# Designing a nanobody against a NUDIX hydrolase

The target is a NUDIX hydrolase from Edaphocola.

Target sequence: MSTLFNVRVYGIVINEQQEVLLSEEQYGKHHFVKFPGGGLDYGEGAIECIHREFEEELCLRIKHCTHFYTTDFFQKSMMDDTQIISIYYIVELEEGQEIPAHSDTGILYFHPINESLESKLSLPIDKVVGRMLENKV

Starting nanobody, numbered sequentially rather than by an antibody scheme: QVQLQESGGGLVQAGGSLRLSCAASGSIEGIIMLTWYRQAPGKQREWVATMLGNGRTFYASSVEGRFTLSRDNAKNTVYLQMNSLKPEDTAVYYCNLLEVDGDYWGQGTQVTVSS

The predicted pose of the binder on its target:
């Protein structure tokens, strides 16, 4: 039994064509499309976390990030007995970097910020963010 | 299951005001966001305004400064105050409520702005 929190930190990278960076992962026959990021480790802050996740998973360095959204409703993990808090940052990458087409976890690509974005995203919390981006929130 | 009912639409002359209501069958205190959209004949549905669960509001540029969202938690209702109405605001207005357990739509209310 656990009453612990599971804090996730994600980055929203938008290019000049108003497209957002997504990570498409496949496990068996299931596809997961999400924003890049991951779990907060004990001993780091949220900004340190998004820098670490981008460097470790994507080999990308962040120049600047700005808070976008933190989930403000209760959500319990479906996998264990933790409460989920998700934190989203708008991320500006350092110049001169190539965004890899493949990461250790999947395929990276830009998707238009249009009416199809929310339906493209797999996780309920990410769909909320997708709708916010669609609505220019 | 949440049911939404829009009301407050009607015919109004240009420059006039209307207040739309989106009444929910249950509490709105735990919502993720409530959004107003509108759809004029022959056009695609268009985003108008959004209220997040924490009360922050956002508006499309075409209505900013003229439309204002507010809410009454005791009545489980969100309002869209529409001032300085223009013929271009003529449309069916829909509210949409996003909660943890679902995405809910009202049936719409007609707003007609005459010159």
């Amino acid at each position: 039994m656990s009453t612990l929190f599971n804090v996730r930190v994600y980055g929203i990278v938008i290019n000049e064509q108003q497209e957002v960076l997504l990570s498409e992962e496949q496990y068996g026959k299931h596809h997961f499309v999400k924003f890049p990021g991951g779990g907060l480790d004990y001993g780091e802050g949220a900004i340190e976390c998004i820098h670490r996740e981008f460097e470790e998973e994507l080999c990308l360095r962040i120049k600047h990030c700005t808070h976008f959204y933190t989930t403000d409703f209760f959500q319990k993990s479906m996998m264990d007995d933790t409460q989920i808090i998700s934190i989203y940052y708008i991320v500006e990458l350092e110049e001169g970097q190539e965004i890899p087409a493949h990461s250790d976890t999947g395929i990276l690509y830009f998707h238009p910020i249009n009416e199809s974005l929310e339906s493209k995203l797999s996780l309920p919390i990410d769909k909320v963010v997708g709708r916010m981006l669609e609505n220019k929130v | 299951q949440v049911q939404l009912q829009e009301s407050g639409g009607g015919l109004v002359q240009a420059g006039g005001s209307l207040r739309l209501s989106c009444a929910a069958s249950g509490s709105i205190e735990g919502i993720i966001m409530l959004t107003w959209y509108r759809q004029a004949p022959g056009k695609q549905r268009e985003w108008v305004a959004t209220m997040l669960g924490n009360g922050r509001t956002f508006y499309a540029s075409s209505v900013e400064g003229r439309f204002t969202l507010s809410r009454d938690n005791a009545k489980n209702t969100v309002y869209l105050q529409m001032n300085s109405l223009k013929p271009e605001d003529t449309a069916v207005y829909y509210c949409n409520l996003l909660e943890v357990d679902g995405d809910y739509w009202g049936q719409g209310t007609q707003v007609t702005v005459s010159s």

All structures here are computed, so read every effect on binding as a prediction, not a measurement.

## Side chains of CDR2 and CDR3

Problem: With the starting nanobody as the template, what's the binding verdict on the replacement Phe58Arg?

Solution: Unfavorable, with weaker binding predicted. Phe58, in CDR2, rests against target Val137, and the arginine candidate has no reliable placement on the target. A charged side chain probably makes a poor partner for valine.

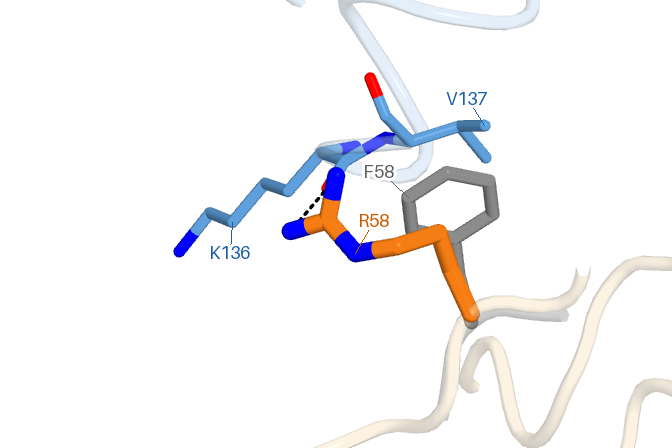
Phe58Arg near target Lys136 and Val137, with the old side chain gray, the new one orange and target residues blue. These views use one predicted model apiece and draw its polar contacts as dashes; some don't hold up in repeat predictions, and the text doesn't count them.

Problem: Were the binder to carry Thr50Ala, how would it fare against the template?

Solution: Likely worse. Thr50, in CDR2, only grazes target Asn135, yet with alanine the binding mode becomes uncertain. So faint a contact does not explain the loss.

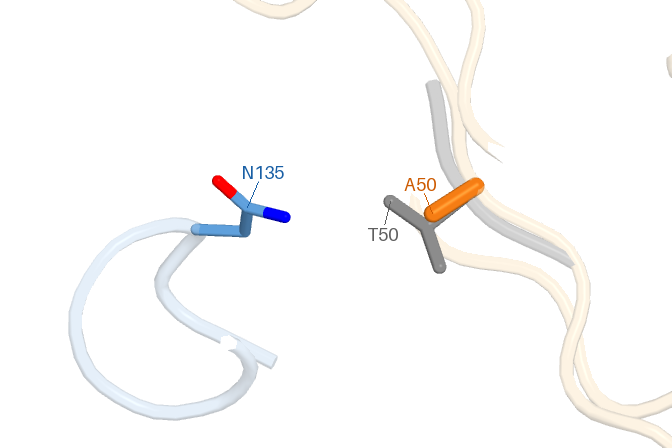
Thr50Ala laid onto the template's pose, beside target Asn135.

Problem: How does Val100Asn change binding?

Solution: It erodes predicted binding. Val100, in CDR3, lies against target Phe73, while the asparagine candidate finds no convincing fit. A polar amide presumably gives up water there for little return.

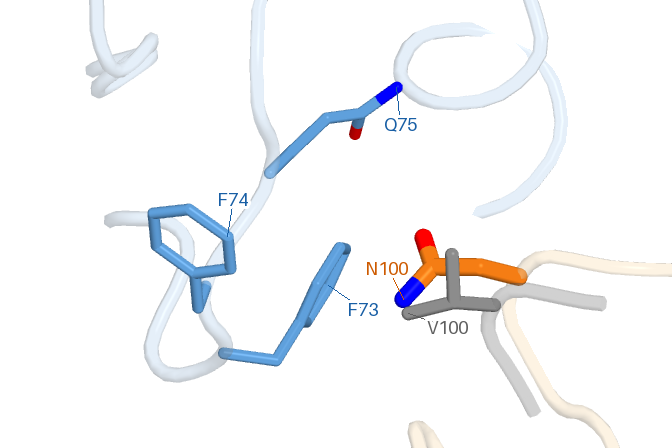
Val100Asn laid onto the template's pose, with target Phe73, Phe74 and Gln75.

Problem: Does Phe58Met help or hurt?

Solution: It hurts, by prediction. The packing against target Val137 gives way to an uncertain complex. Methionine is also nonpolar, so this result and the arginine one suggest that the ring's shape matters.

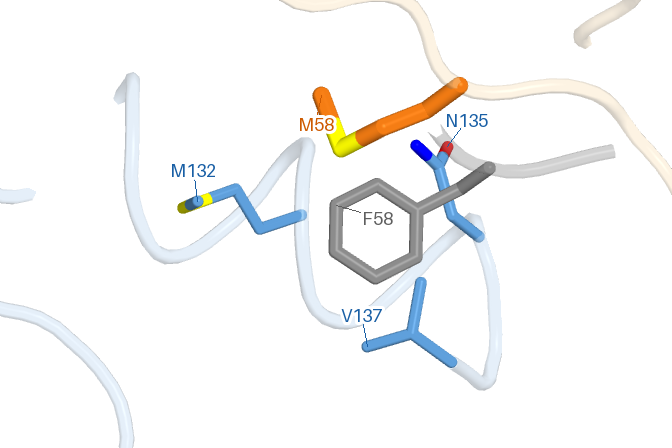
Phe58Met with target Met132, Asn135 and Val137.

Problem: Would Asp103Tyr tighten or loosen the grip on the target?

Solution: Loosen it, in the model. Asp103, in CDR3, forms a salt bridge with target Arg131. Neutral tyrosine cannot supply that charge pairing, which may be why this candidate lacks a dependable pose.

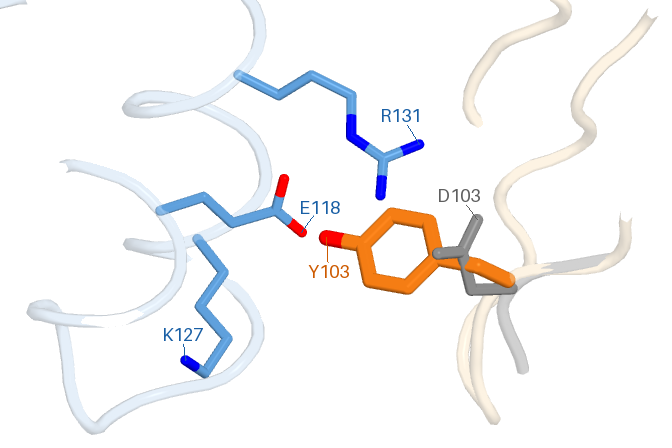
Asp103Tyr laid onto the template's pose, with target Glu118, Lys127 and Arg131.

Problem: What's the verdict on Thr50Ile together with Leu98Lys?

Solution: Unfavorable, with weaker binding expected. In the template, Thr50 brushes target Asn135, and Leu98 of CDR3 sits against target Val128 and Arg131. The candidate cannot be placed with confidence. Lysine may repel the arginine, but neither replacement is tested alone.

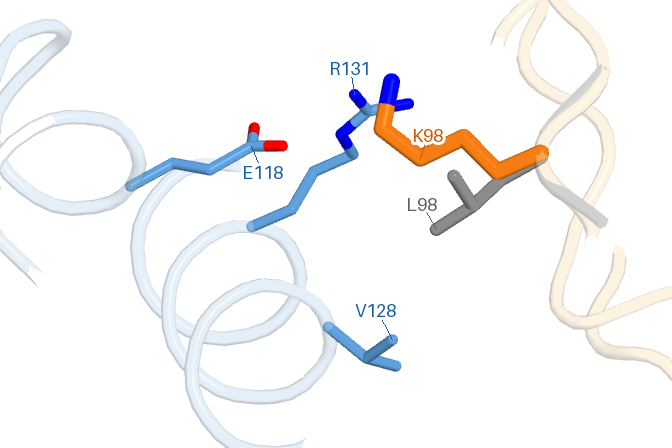
Leu98Lys laid onto the template's pose, with target Glu118, Val128 and Arg131.

Problem: Were the binder to carry only Leu98Thr, how would it fare?

Solution: Likely worse than the template. No clear binding mode emerges, and the shorter, more polar threonine probably cannot cover target Val128 and Arg131 as leucine does.

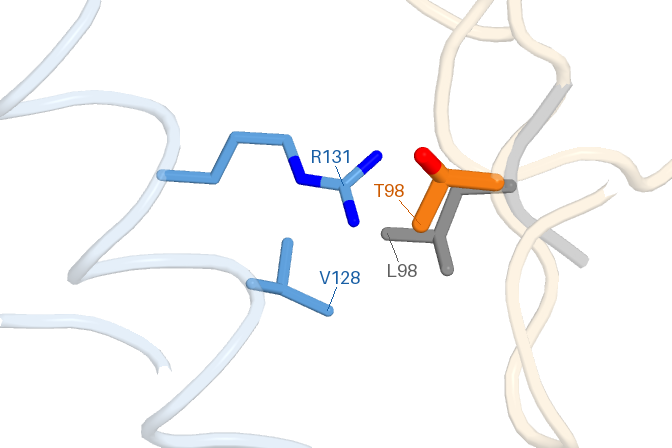
Leu98Thr laid onto the template's pose, with target Val128 and Arg131.

Problem: Briefly, how does Thr50Ala plus Val100Ile change binding?

Solution: The pair weakens computed binding. The template's contacts with target Asn135 and Phe73 give way to an unsettled pose. Since Thr50Ala is already unfavorable alone, this says little about isoleucine at binder position 100.

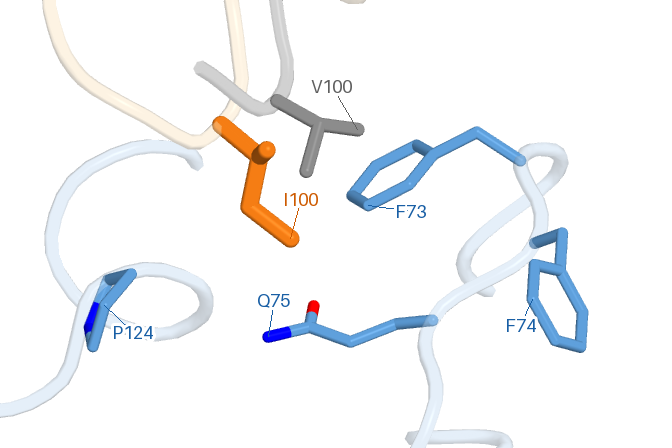
Val100Ile laid onto the template's pose, with target Phe73, Phe74, Gln75 and Pro124.

## CDR1 beside target Phe73 and Val128

Problem: Does Ile32Met help or hurt?

Solution: Neither, by prediction, so the template keeps Ile32. Methionine preserves this CDR1 position's contacts with target Phe73 and Val128 and adds Pro124. Binder Trp47 and Leu98 gain target Val137 and Lys127 respectively, but binder Val100 loses target Phe73. The gains and the loss may cancel.

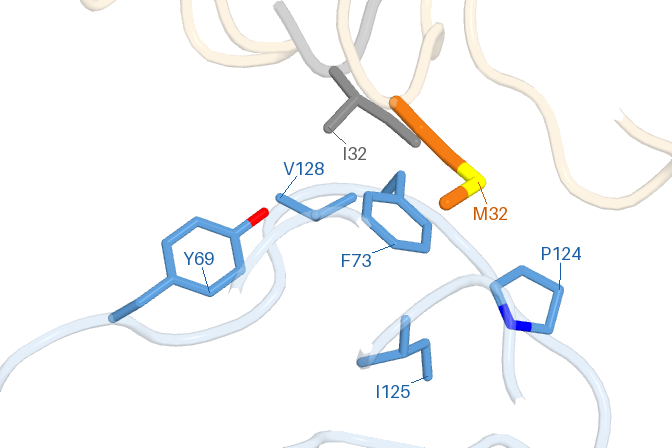
Ile32Met with target Tyr69, Phe73, Pro124, Ile125 and Val128.

Problem: Would Ile32Leu tighten or loosen the grip?

Solution: It is expected to loosen it. Isoleucine nestles against target Phe73 and Val128, whereas leucine yields no trustworthy arrangement. The two are isomers, so the position of the branch probably matters here.

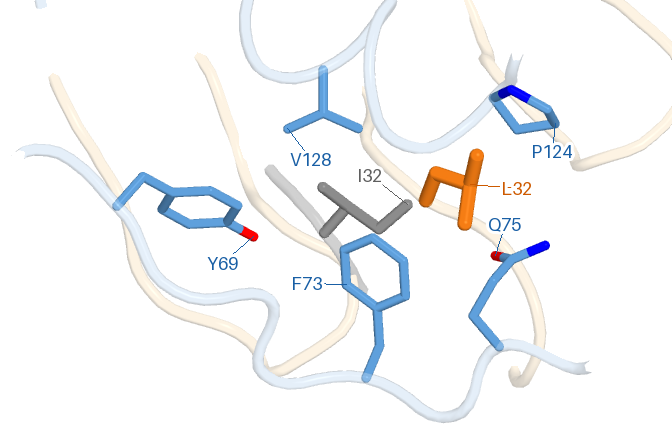
Ile32Leu with target Tyr69, Phe73, Gln75, Pro124 and Val128.

## CDR2 and CDR3 across the target's loops and helices

Problem: What's the binding verdict on Gly53Asn?

Solution: Favorable, with stronger binding predicted, and this candidate becomes the template. Either residue at this CDR2 position only skims target Asp72. Elsewhere, framework Tyr37 gains a hydrogen bond to target Asn135, and binder Thr50 meets target Val137. The benefit may come from a small shift in how the nanobody sits.

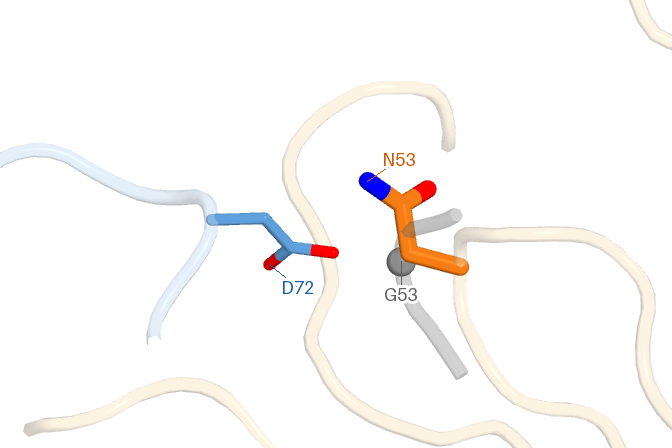
Gly53Asn beside target Asp72.

Problem: Were this new template to carry Asp103Leu, how would it fare?

Solution: Likely far worse. Leucine cannot form the salt bridge to target Arg131, and the complex becomes doubtful. Tyrosine also loses here, which points to a need for the negative charge.

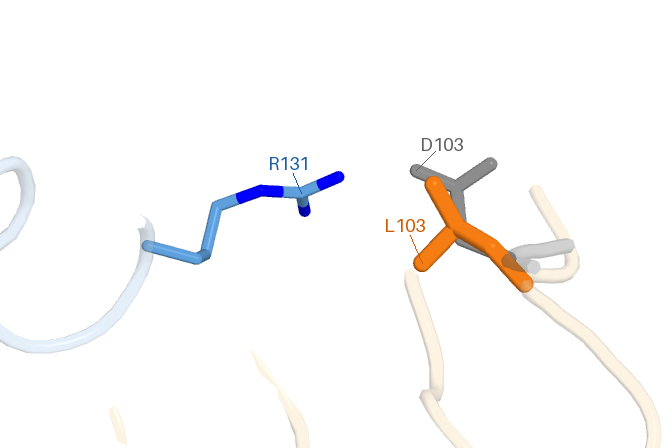
Asp103Leu laid onto the template's pose, beside target Arg131.

Problem: In short, what does Thr50Tyr do to binding?

Solution: It sharply erodes predicted binding. Thr50 now presses on target Val137, and the tyrosine candidate has no reliable fit. The large ring may simply lack room.

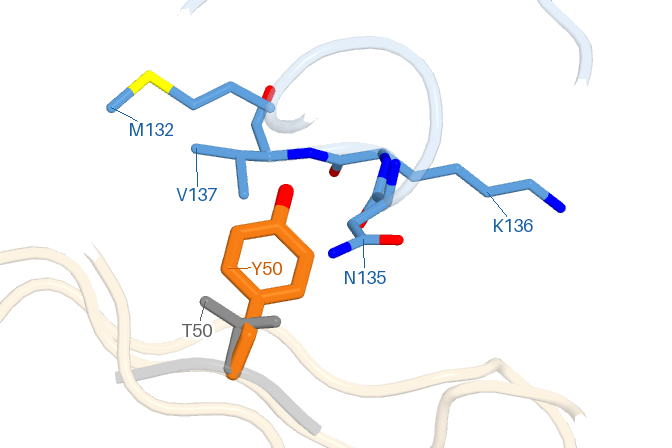
Thr50Tyr laid onto the template's pose, with target Met132, Asn135, Lys136 and Val137.

Problem: Does Val100Leu help or hurt?

Solution: It helps in the model and joins the template. Leucine keeps valine's contact with target Phe73 and also reaches target Pro124 and Ile125. Fuller coverage of a nonpolar patch would explain both this gain and the loss with asparagine.

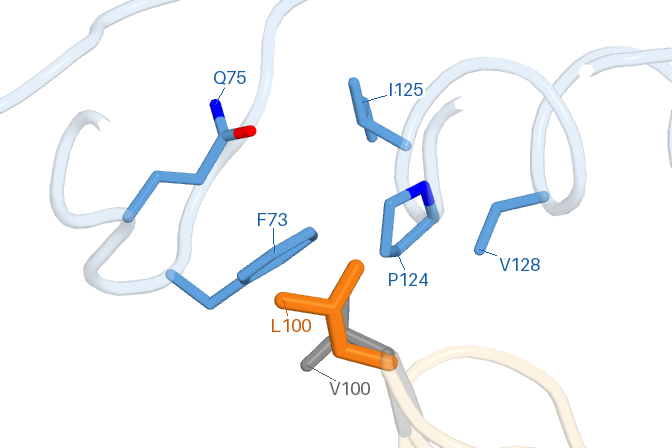
Val100Leu with target Phe73, Gln75, Pro124, Ile125 and Val128.

Problem: Would Leu52Ile tighten or loosen the grip?

Solution: Loosen it greatly, by prediction. Leu52, in CDR2, lightly touches target Met132 and Val137, while isoleucine grazes target Tyr69 and Met132. Binder Leu100 also loses target Ile125, and binder Asp103 comes near the like-charged target Glu118. The altered branching may shift the binder, though these changes hardly explain so large a drop.

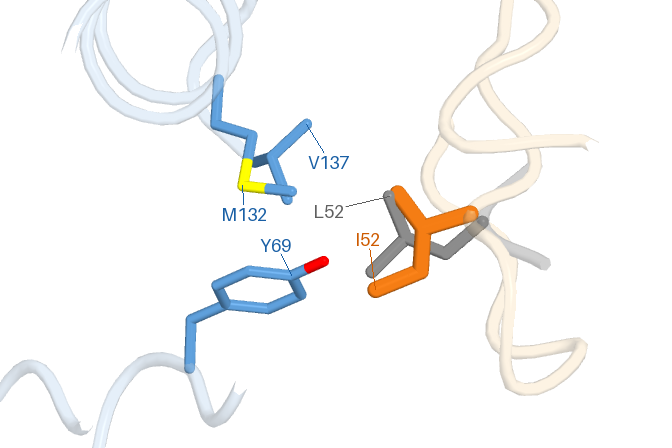
Leu52Ile with target Tyr69, Met132 and Val137.

## Side chains of CDR1 and CDR3

Problem: What's the verdict on Thr35Met combined with Asp101Leu?

Solution: Favorable, with stronger computed binding, so both enter the template. In CDR1, Thr35 scarcely reaches target Asn135, whereas Met35 leans on target Arg131. In CDR3, Asp101 has no lasting contact, whereas Leu101 meets target Pro124. Binder Thr50 trades target Val137 for a hydrogen bond to target Asn135, and binder Asp103 nears target Glu118. Added nonpolar packing may outweigh that repulsion, but neither replacement can take the credit alone.

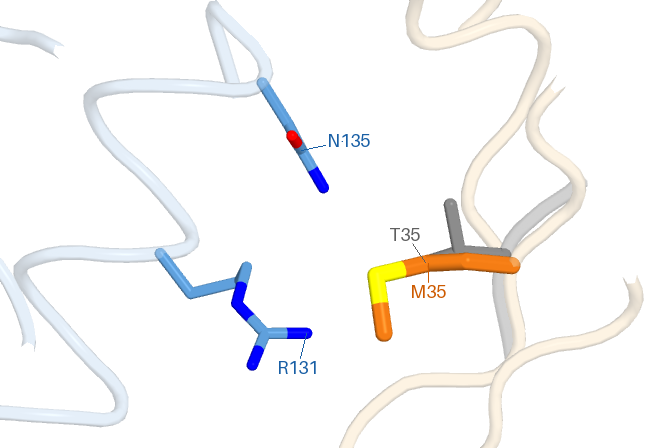
Thr35Met with target Arg131 and Asn135.

Problem: Were the binder to carry Leu101Tyr, how would it compare with the template?

Solution: Likely better, and the replacement is kept. Both side chains lie against target Pro124, so the contacts alone do not explain the gain. Aromatic rings often stack well on proline, which may be the advantage here.

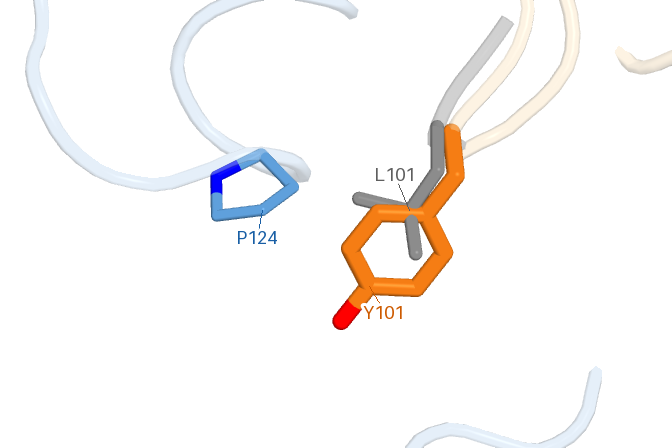
Leu101Tyr beside target Pro124.

## The whole interface

The best design carries Thr35Met, Gly53Asn, Val100Leu and Asp101Tyr. It is predicted to bind far better than the starting nanobody, and its interface is modelled with confidence.

Final sequence: QVQLQESGGGLVQAGGSLRLSCAASGSIEGIIMLMWYRQAPGKQREWVATMLNNGRTFYASSVEGRFTLSRDNAKNTVYLQMNSLKPEDTAVYYCNLLELYGDYWGQGTQVTVSS

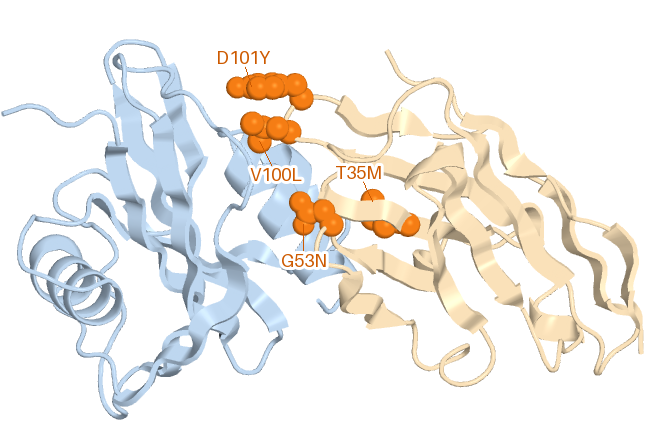
The final complex, with the target pale blue, the binder pale orange and side chains that differ from the start as orange spheres.

The predictions favor a binder that covers the target's nonpolar patch of Phe73, Pro124, Ile125 and Val128. Binder Ile32, Leu98, Leu100 and Tyr101 do this, and methionine serves about equally at position 32. They also favor an aromatic Phe58 against target Val137.

Among polar contacts, the models favor a negative Asp103 paired with target Arg131, even with target Glu118 nearby. That arginine also forms a hydrogen bond with binder Asn96 and lies against binder Met33. Target Asn135 makes hydrogen bonds with binder Tyr37 and Thr50 and rests against binder Trp47. In the final model, binder Asn53 forms a hydrogen bond with target Asp72.

The predictions argue against polar replacements at binder positions 98 and 100, removing the charge at 103 or the ring at 58, and exchanging Thr50 for tiny alanine or bulky tyrosine. Shape appears to count as well as chemistry, since even swapping between leucine and isoleucine at position 32 or 52 costs predicted binding.